Designing a helical minibinder against an Ignavibacteria glutaredoxin

The site on glutaredoxin from an Ignavibacteria bacterium posed a problem of mixed chemistry. Its helices presented isoleucine, methionine, proline and leucine side chains among polar and charged neighbours, so a binder had to cover nonpolar surface without stranding groups that need water or a partner.

Target sequence: MSKEIILYTTASCGNCKIAKMILDQYNLPYIEKRVDENEEIASEFEQVTNGQKYVPTIVVNNNVYVNIKPHELLELAKILKSK

Starting sequence of the 76-residue binder: SSSSSAQEVMVEAAGRFLRFLRRPRYTKEEVRELAREAIDEVRERVRDPEDVSWFAEFIRKAAKDAIEKVEEAERS

Folding the sequences together gives this model.
């Protein structure tokens, strides 16, 4: 099963920067989608989050984690690494 | 203003701690000290108690994982 990680961010997002640091720490590759720089990505993001539109948002294994906090991402990363 | 830099404080503190953990070797005492320093810096400079809370929890979990790795290596 694919564990492609999609990370939705903006340029001025501190928790997004921390999220990237965490994913790098666990050697988990991800695709970054900048919602503030691309209208198509912004539209996708609105649909994915059901209009909540908070960053960072992680999508992996058909699960959506809106506004994921660093401690929550650490737990998710450990789970993804074990599978 | 002081609150405009809250994100920068957390990003810098997280970065210093996580970059330290990328070293091939460190001691439990070093991990504990650097974790305390990161949490203390954020407590002093970040006003939102929820931000301080999740930041502290993040650092403590990362430190716990790092300490466990050191203990496993010492048992070799």
């Amino acid at each position: 099963m694919s564990k492609e990680i999609i990370l939705y961010t903006t340029a001025s997002c501190g928790n997004c920067k921390i999220a990237k640091m965490i994913l790098d720490q666990y050697n988990l590759p991800y695709i970054e989608k900048r919602v503030d720089e691309n209208e198509e990505i912004a539209s996708e993001f609105e649909q994915v989050t059901n209009g909540q539109k908070y960053v960072p948002t992680i999508v992996v294994n058909n699960n959506v984690y809106v506004n994921i906090k660093p401690h929550e991402l650490l737990e998710l990363a450990k789970i993804l690494k074990s599978k | 203003s002081s609150s405009s830099s809250a994100q920068e404080v957390m990003v810098e503190a997280a970065g210093r701690f996580l970059r330290f953990l990328r070293r091939p070797r460190y001691t439990k005492e070093e991990v504990r000290e650097l974790a305390r320093e990161a949490i203390d810096e954020v407590r002093e400079r970040v006003r939102d108690p929820e931000d301080v809370s999740w930041f502290a929890e993040f650092i403590r979990k990362a430190a716990k994982d790092a300490i466990e790795k050191v203990e496993e290596a010492e048992r070799s």

All structures and outcomes described here were computed rather than measured, and real binding may differ.

Initially, Gln7, Val11, Ala14 and Leu18 of the binder's first helix lay along the target between Gly14 and Met21, while its third helix contributed Trp54, Glu57, Phe58, Lys61 and Asp65. Each round was made from, and compared with, the best design so far, termed the parent. Mutations were carried forward only if they improved on it.

1. With Ser5Ala and Glu57Ser, the modelled complex seemed far more loosely bound. Binder Ser5, in a loop, had made no lasting contact, whereas Glu57 had rested against target His71. The variant could not be placed reliably. Shortening residue 57 was the likelier cause, although the mutations were not separated.

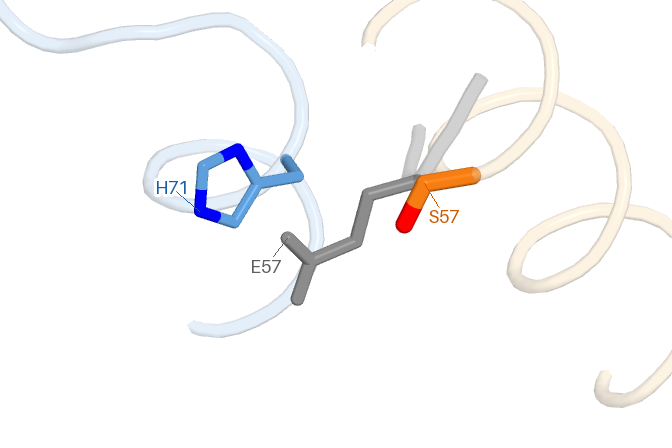
Glu57Ser beside target His71, with the old side chain in gray, the new one in orange and the target in blue. Throughout, dashed lines are the polar contacts of just the one model drawn; the text follows the consensus of the predictions, so the two can differ.

2. Adding Ser53Gly and Ala66Gly to the binder was predicted to make binding tighter. Neither third-helix position engaged the target steadily before or after, and glycine usually destabilizes helices, so the gain had no evident explanation. This variant became the parent.

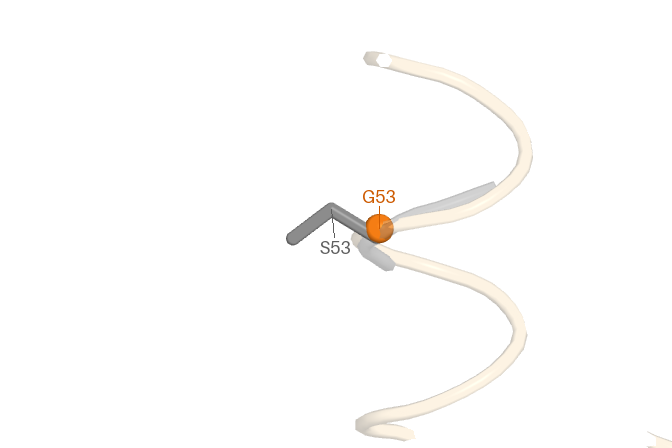
Ser53Gly, with no target residue near enough to be drawn.

3. The binder was changed by Glu44Arg and Glu57Ser, and a large impairment of predicted binding followed. Binder Glu44, on the second helix, had no regular partner, while Glu57 had met target His71. No dependable arrangement emerged, and the recurrence strengthened suspicion of Glu57Ser.

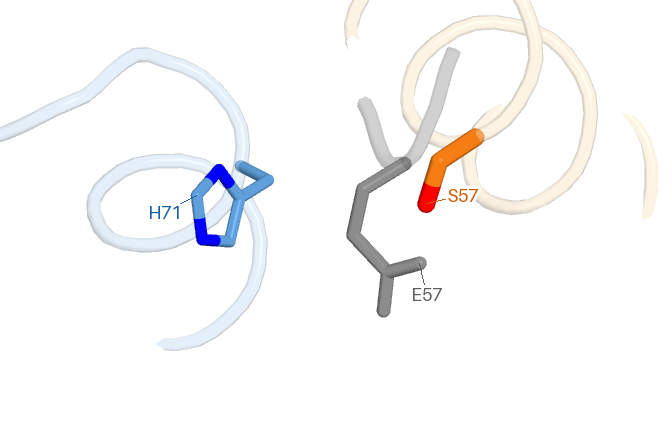
Glu57Ser with target His71.

4. The Tyr26Lys, Glu44Arg and Glu57Ser variant was expected to lose much of its affinity. The binder's Tyr26 lay in a loop without steady target contact, and lysine there did not rescue the other two mutations. The binding mode remained uncertain.

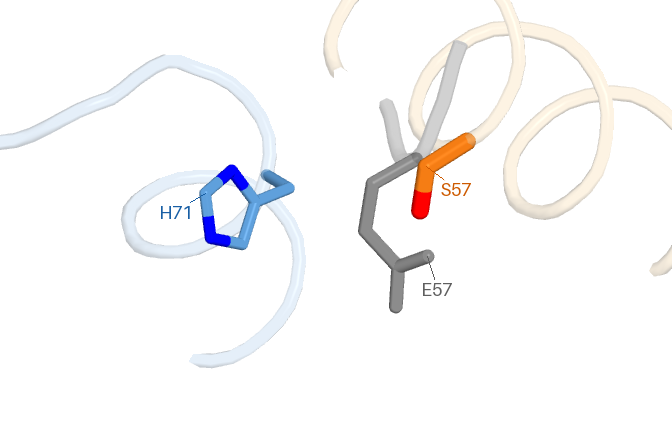
Glu57Ser next to His71 of the target.

5. With Val11Tyr, Glu57Lys and Asp65Glu, the computed complex appeared much looser. Binder Val11 had fitted against target Gly14, Lys17 and Ile18, and Asp65 had formed a hydrogen bond to target Tyr26 and a salt bridge to Lys78. Tyrosine may have crowded the first site and glutamate overreached the second, while Lys57 reversed the charge beside target His71. No trustworthy structure distinguished these possibilities.

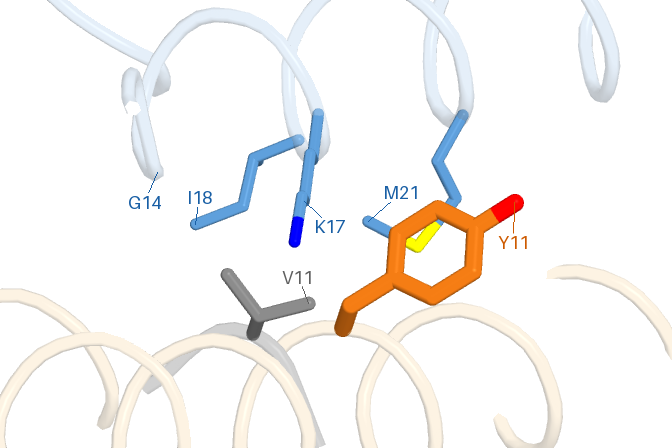
Val11Tyr among target Gly14, Lys17, Ile18 and Met21.

6. Introducing Ala14Leu, Leu18Phe and Arg22Ala was predicted to weaken binding greatly. Binder Ala14 and Leu18 had covered target Ile18 and Met21, while Arg22 had lain against target Gln25 and hydrogen-bonded to the Asp24 backbone. Added bulk and the loss of a polar contact may both have mattered, but the variant's placement was unresolved.

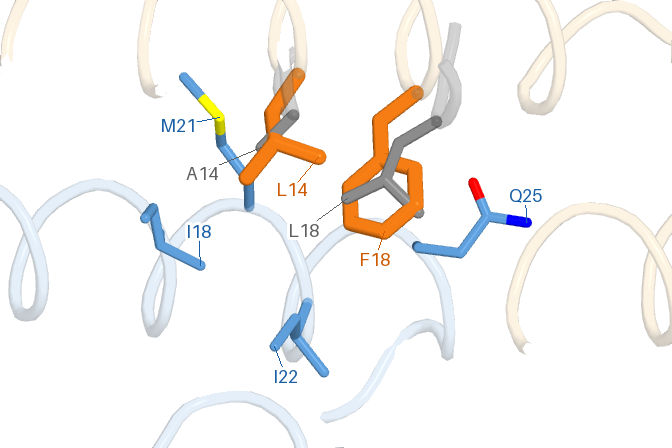
Leu18Phe and Ala14Leu facing target Ile18, Met21, Ile22 and Gln25.

7. The binder received Trp54Ile and Glu57Gly, and modelled binding was severely impaired. In the parent, Trp54 had lain across target Asn15, Ile18 and Pro70, and Glu57 against His71. Both replacements offered less surface, and another glycine may have loosened the third helix, though no credible complex was obtained to show it.

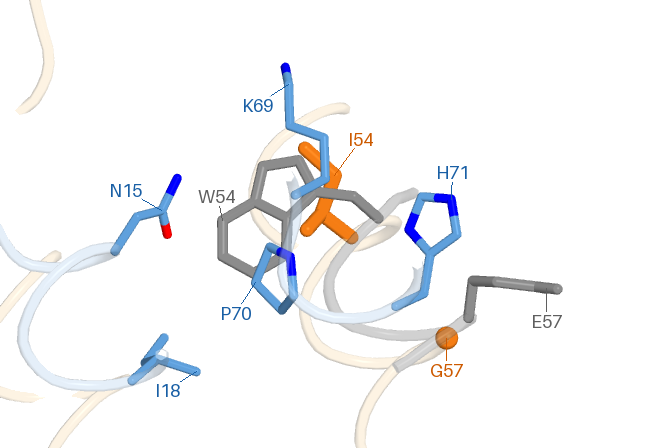
Trp54Ile and Glu57Gly near target Asn15, Ile18, Lys69, Pro70 and His71.

8. The Gly15Val and Phe58Val variant was predicted to lose affinity heavily. Binder Gly15 had only grazed target Met21, but Phe58 had spanned target Ile18, Ile22, Pro70 and His71. Valine was probably too small to bridge these helices as the ring had, although crowding at position 15 could not be excluded. The variant found no well-defined position.

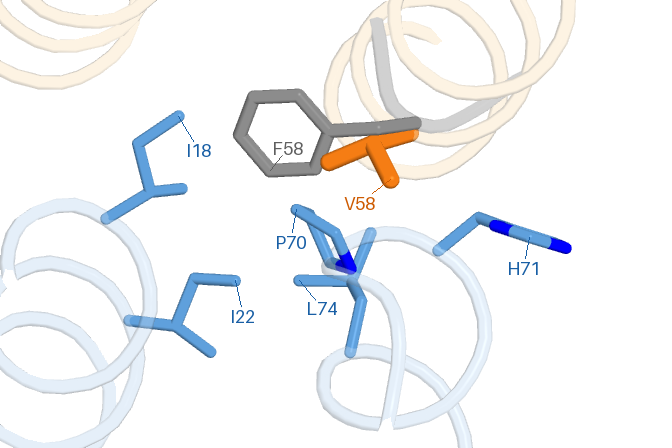
Phe58Val laid onto the parent's pose, with target Ile18, Ile22, Pro70, His71 and Leu74.

9. With Ala14Trp, Leu18His and Lys61His, the modelled complex seemed about as tightly bound as the parent. The binder shifted: residue 14 left target Ile18 for Met21 and Gln25, His18 merely brushed Gln25, and residue 61 exchanged target His71 and a salt bridge to Glu75 for contact with Tyr26. Binder Val11 lost target Gly14 and Lys17, but Gln7 moved its hydrogen bond to target Asn15, and Glu50 reached His71. Gains apparently offset losses, and the parent was retained.

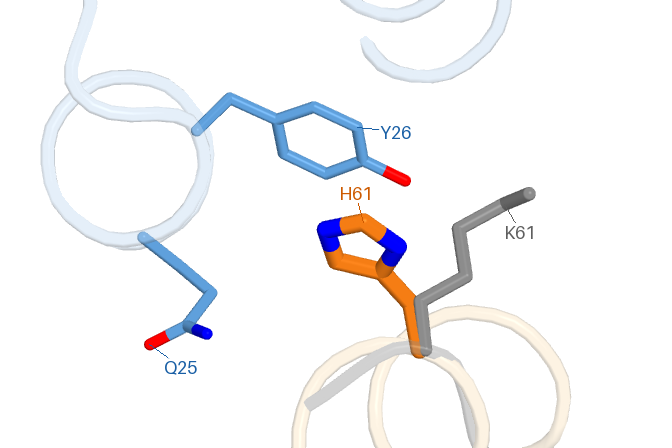
Lys61His with target Gln25 and Tyr26, the parent binder laid onto the new pose.

10. Adding Met10Phe, Ala14Gly and Leu18Trp was expected to make binding far weaker. Binder Met10 had skimmed target Ile18, Ala14 had rested on it, and Leu18 had met Met21. Two large rings around a flexible glycine plausibly spoiled the fit of the first helix, but the new contacts could not be established.

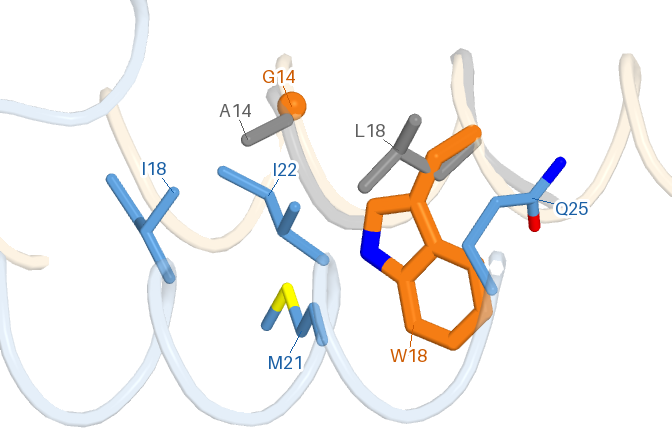
Leu18Trp and Ala14Gly laid onto the parent's pose, with target Ile18, Met21, Ile22 and Gln25.

11. The binder was altered by Gln7Glu, Met10Gln and Leu18Phe, and predicted binding was impaired. Glu7 kept the hydrogen bond to the target's Gly14 backbone, Gln10 stayed marginal, and Phe18 extended beyond target Met21 to Ile22 and Gln25. Meanwhile, binder Trp54 traded target Asn15 and Pro70 for His71. Broader contact at one position may therefore have disturbed the fit elsewhere.

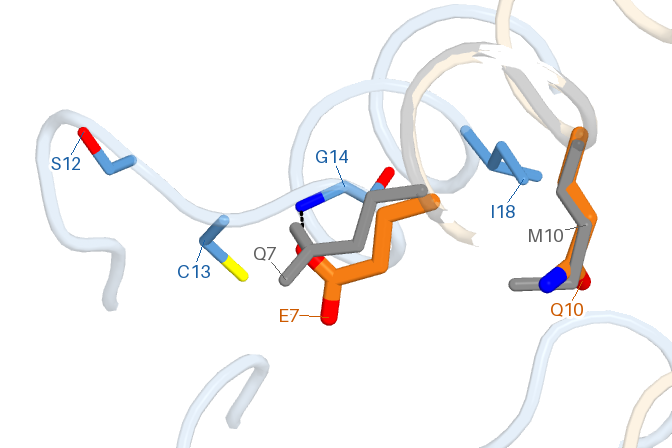
Gln7Glu and Met10Gln near target Ser12, Cys13, Gly14 and Ile18.

12. The Val11Met, Leu18Pro and Lys61Glu variant was computed to lose affinity. The binder sat differently, with Met11 reaching target Met21 instead of Gly14. Pro18 made no stable contact, and Glu61 lost the salt bridge to target Glu75, scarcely reaching Tyr26. Helix distortion by proline and repulsion between carboxylates were both plausible causes.

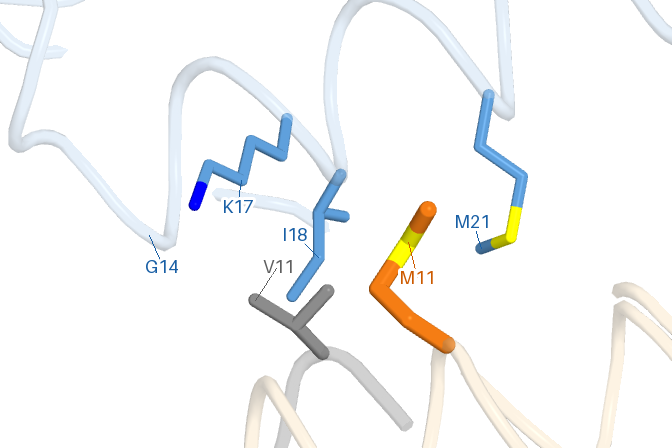
Val11Met among target Gly14, Lys17, Ile18 and Met21.

13. With Ser4Pro, Asp48Ser and Trp54Asp, the predicted complex seemed more tightly bound. Binder loop positions 4 and 48 made no steady contact in either form. Trp54 had covered target Asn15, Ile18 and Pro70, whereas Asp54 only lightly touched Lys69 and His71. A small acid may have suited the nearby lysine better than a bulky indole, although no salt bridge was seen. All three mutations passed into the new parent.

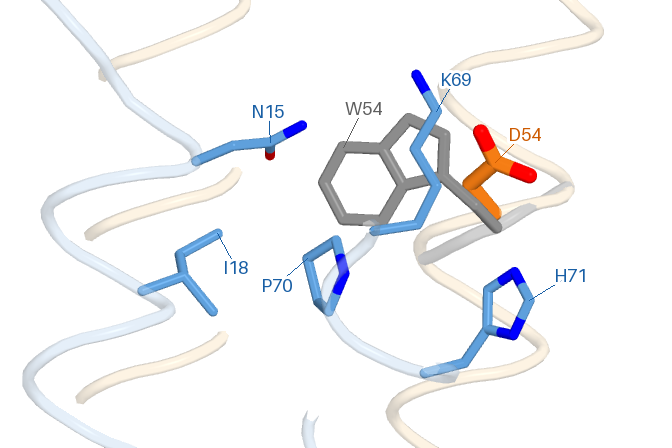
Trp54Asp with target Asn15, Ile18, Lys69, Pro70 and His71.

14. Introducing Asp54Trp, Glu57Ser and Lys61Leu was predicted to weaken binding. Trp54 lay against target Asn15, Pro70 and His71, Ser57 still met His71, and Leu61 contacted Leu74 and Glu75 without the former salt bridge. Since all three positions still touched the target, the loss of their charges offered a possible explanation.

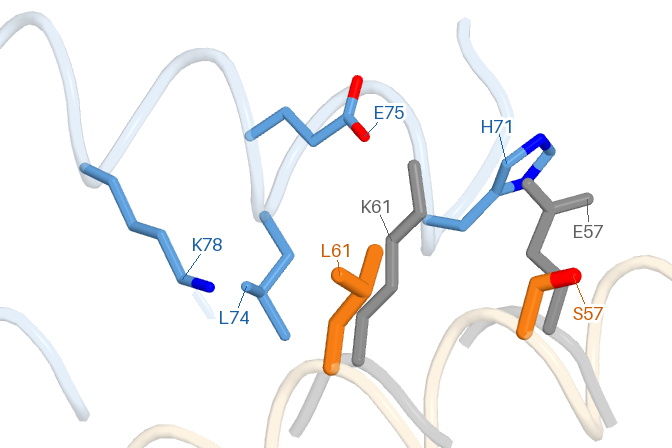
Lys61Leu and Glu57Ser facing target His71, Leu74, Glu75 and Lys78.

15. The binder was changed by Leu18Gly, Arg22Val and Phe58Glu, with severe impairment of computed binding. Leu18 and Arg22 had contacted target Met21 and Gln25, and Phe58 had nestled among target Ile18, Ile22, Pro70, His71 and Leu74. No convincing complex formed. Burying a carboxylate in that largely nonpolar patch was probably costly, as was trimming the first helix's side chains.

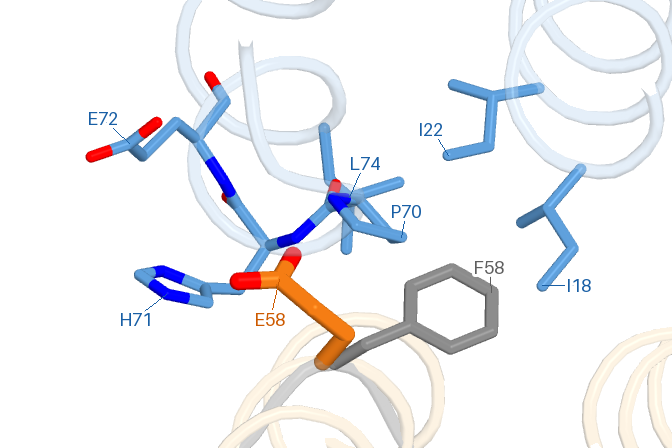
Phe58Glu laid onto the parent's pose, with target Ile18, Ile22, Pro70, His71, Glu72 and Leu74.

16. The Arg32Glu, Ser48Asn and Asp54Trp variant was expected to lose a great deal of affinity. Binder positions 32 and 48 remained without steady partners, while Trp54 leaned on target Lys69, which aspartate had only grazed. As the sole interface mutation, Asp54Trp was the natural suspect, but the contacts did not explain so large a loss.

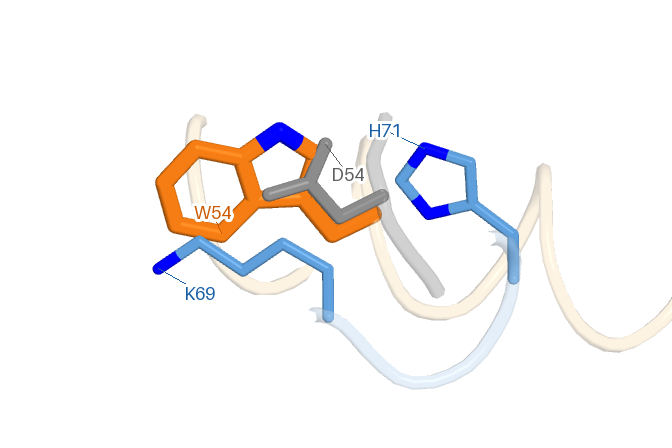
Asp54Trp beside target Lys69 and His71.

17. With Met10Leu, Lys61Leu and Glu72Ala, the modelled complex appeared about as tightly bound as before. Binder position 10 stayed peripheral and position 72 unengaged. Leu61 gave up the salt bridge but lay against target His71 and Glu75, while Phe58 lost target Ile18. The bridge thus seemed replaceable by nonpolar contact, though the parent was kept.

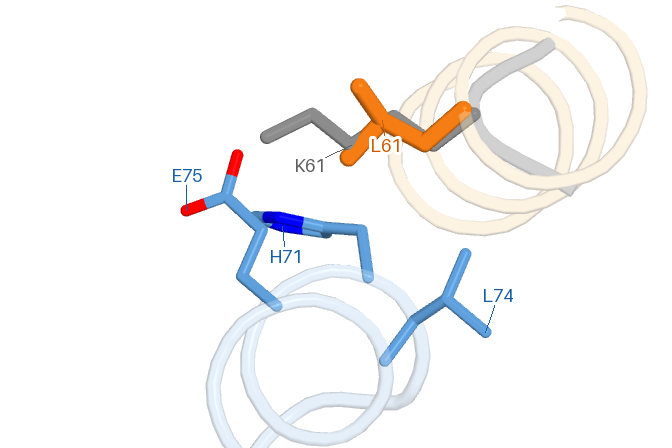
Lys61Leu with target His71, Leu74 and Glu75.

18. Adding Asp54Trp, Ala62Arg and Asp65His was predicted to make binding much weaker. Besides restoring the indole, these mutations put a long cation where binder Ala62 had just reached target Leu74, and removed the carboxylate that engaged target Tyr26 and Lys78. A more positive helix may have suited the target's lysines poorly, but the variant's orientation was undetermined.

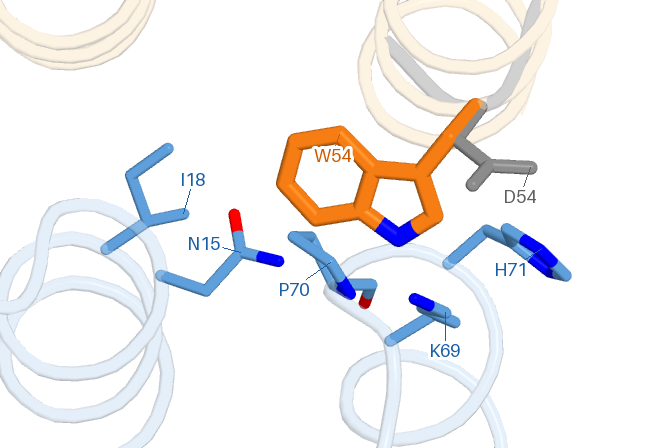
Asp54Trp laid onto the parent's pose, with target Asn15, Ile18, Lys69, Pro70 and His71.

19. The binder received Gln7Glu, Leu18Phe and Ala62Ile, and predicted binding fell sharply. Glu7 still touched target Gly14 but lost the backbone hydrogen bond. Phe18 spread over target Met21, Ile22 and Gln25, binder Arg22 lost Gln25, and Ile62 pressed against target Tyr26 and Leu74. As in round 11, which shared two of these mutations, extra nonpolar contact apparently failed to repay what was displaced.

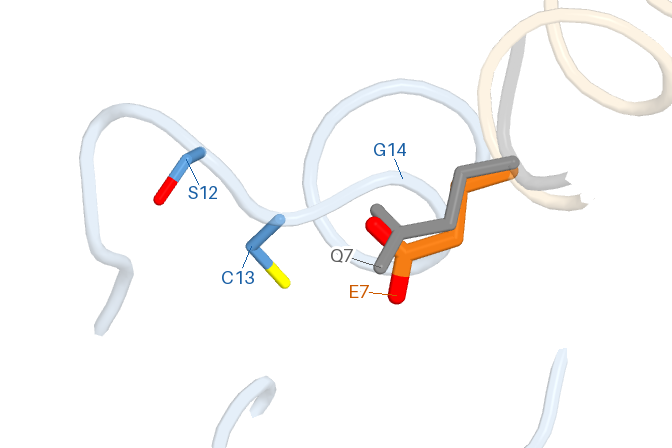
Gln7Glu near target Ser12, Cys13 and Gly14.

The best design was that of round 13, which carried Ser4Pro, Asp48Ser, Ser53Gly, Trp54Asp and Ala66Gly. Its interface was modelled with confidence, and its predicted binding was far better than at the start.

Final sequence: SSSPSAQEVMVEAAGRFLRFLRRPRYTKEEVRELAREAIDEVRERVRSPEDVGDFAEFIRKAAKDGIEKVEEAERS

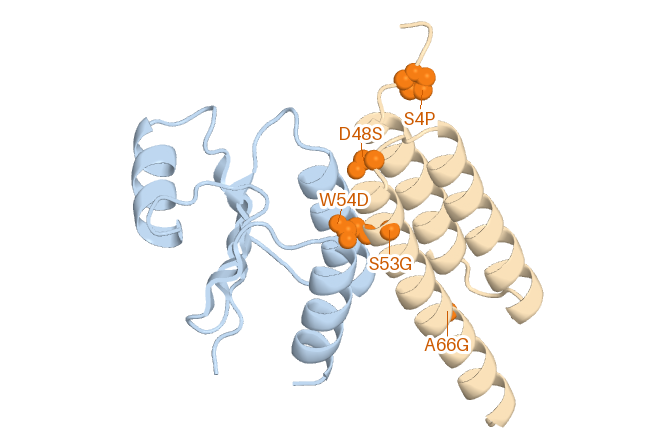
The whole final complex, with the target in pale blue, the binder in pale orange and side chains that differ from the start as orange spheres.

Overall, the predictions favored a nonpolar core with polar edges, although no mutation was tested alone. At the centre, the binder's aromatic Phe58 covered target Ile18, Ile22, Pro70, His71 and Leu74. On the first helix, modest aliphatic side chains at Val11, Ala14 and Leu18 followed the target from Gly14 to Met21, flanked by Gln7, hydrogen-bonded to the target backbone, and Arg22 against target Gln25. On the third helix, the predictions favored acids: Asp54 near target Lys69, Glu57 against His71, and Asp65 paired with Tyr26 and Lys78. Binder position 61 was more tolerant, accepting lysine or leucine beside target Glu75. The changes to avoid were replacing Glu57 or Asp65, shrinking or charging Phe58, returning tryptophan to position 54, and placing proline or glycine in the first helix's contact face. Enlarging that face at best left predicted affinity about the same.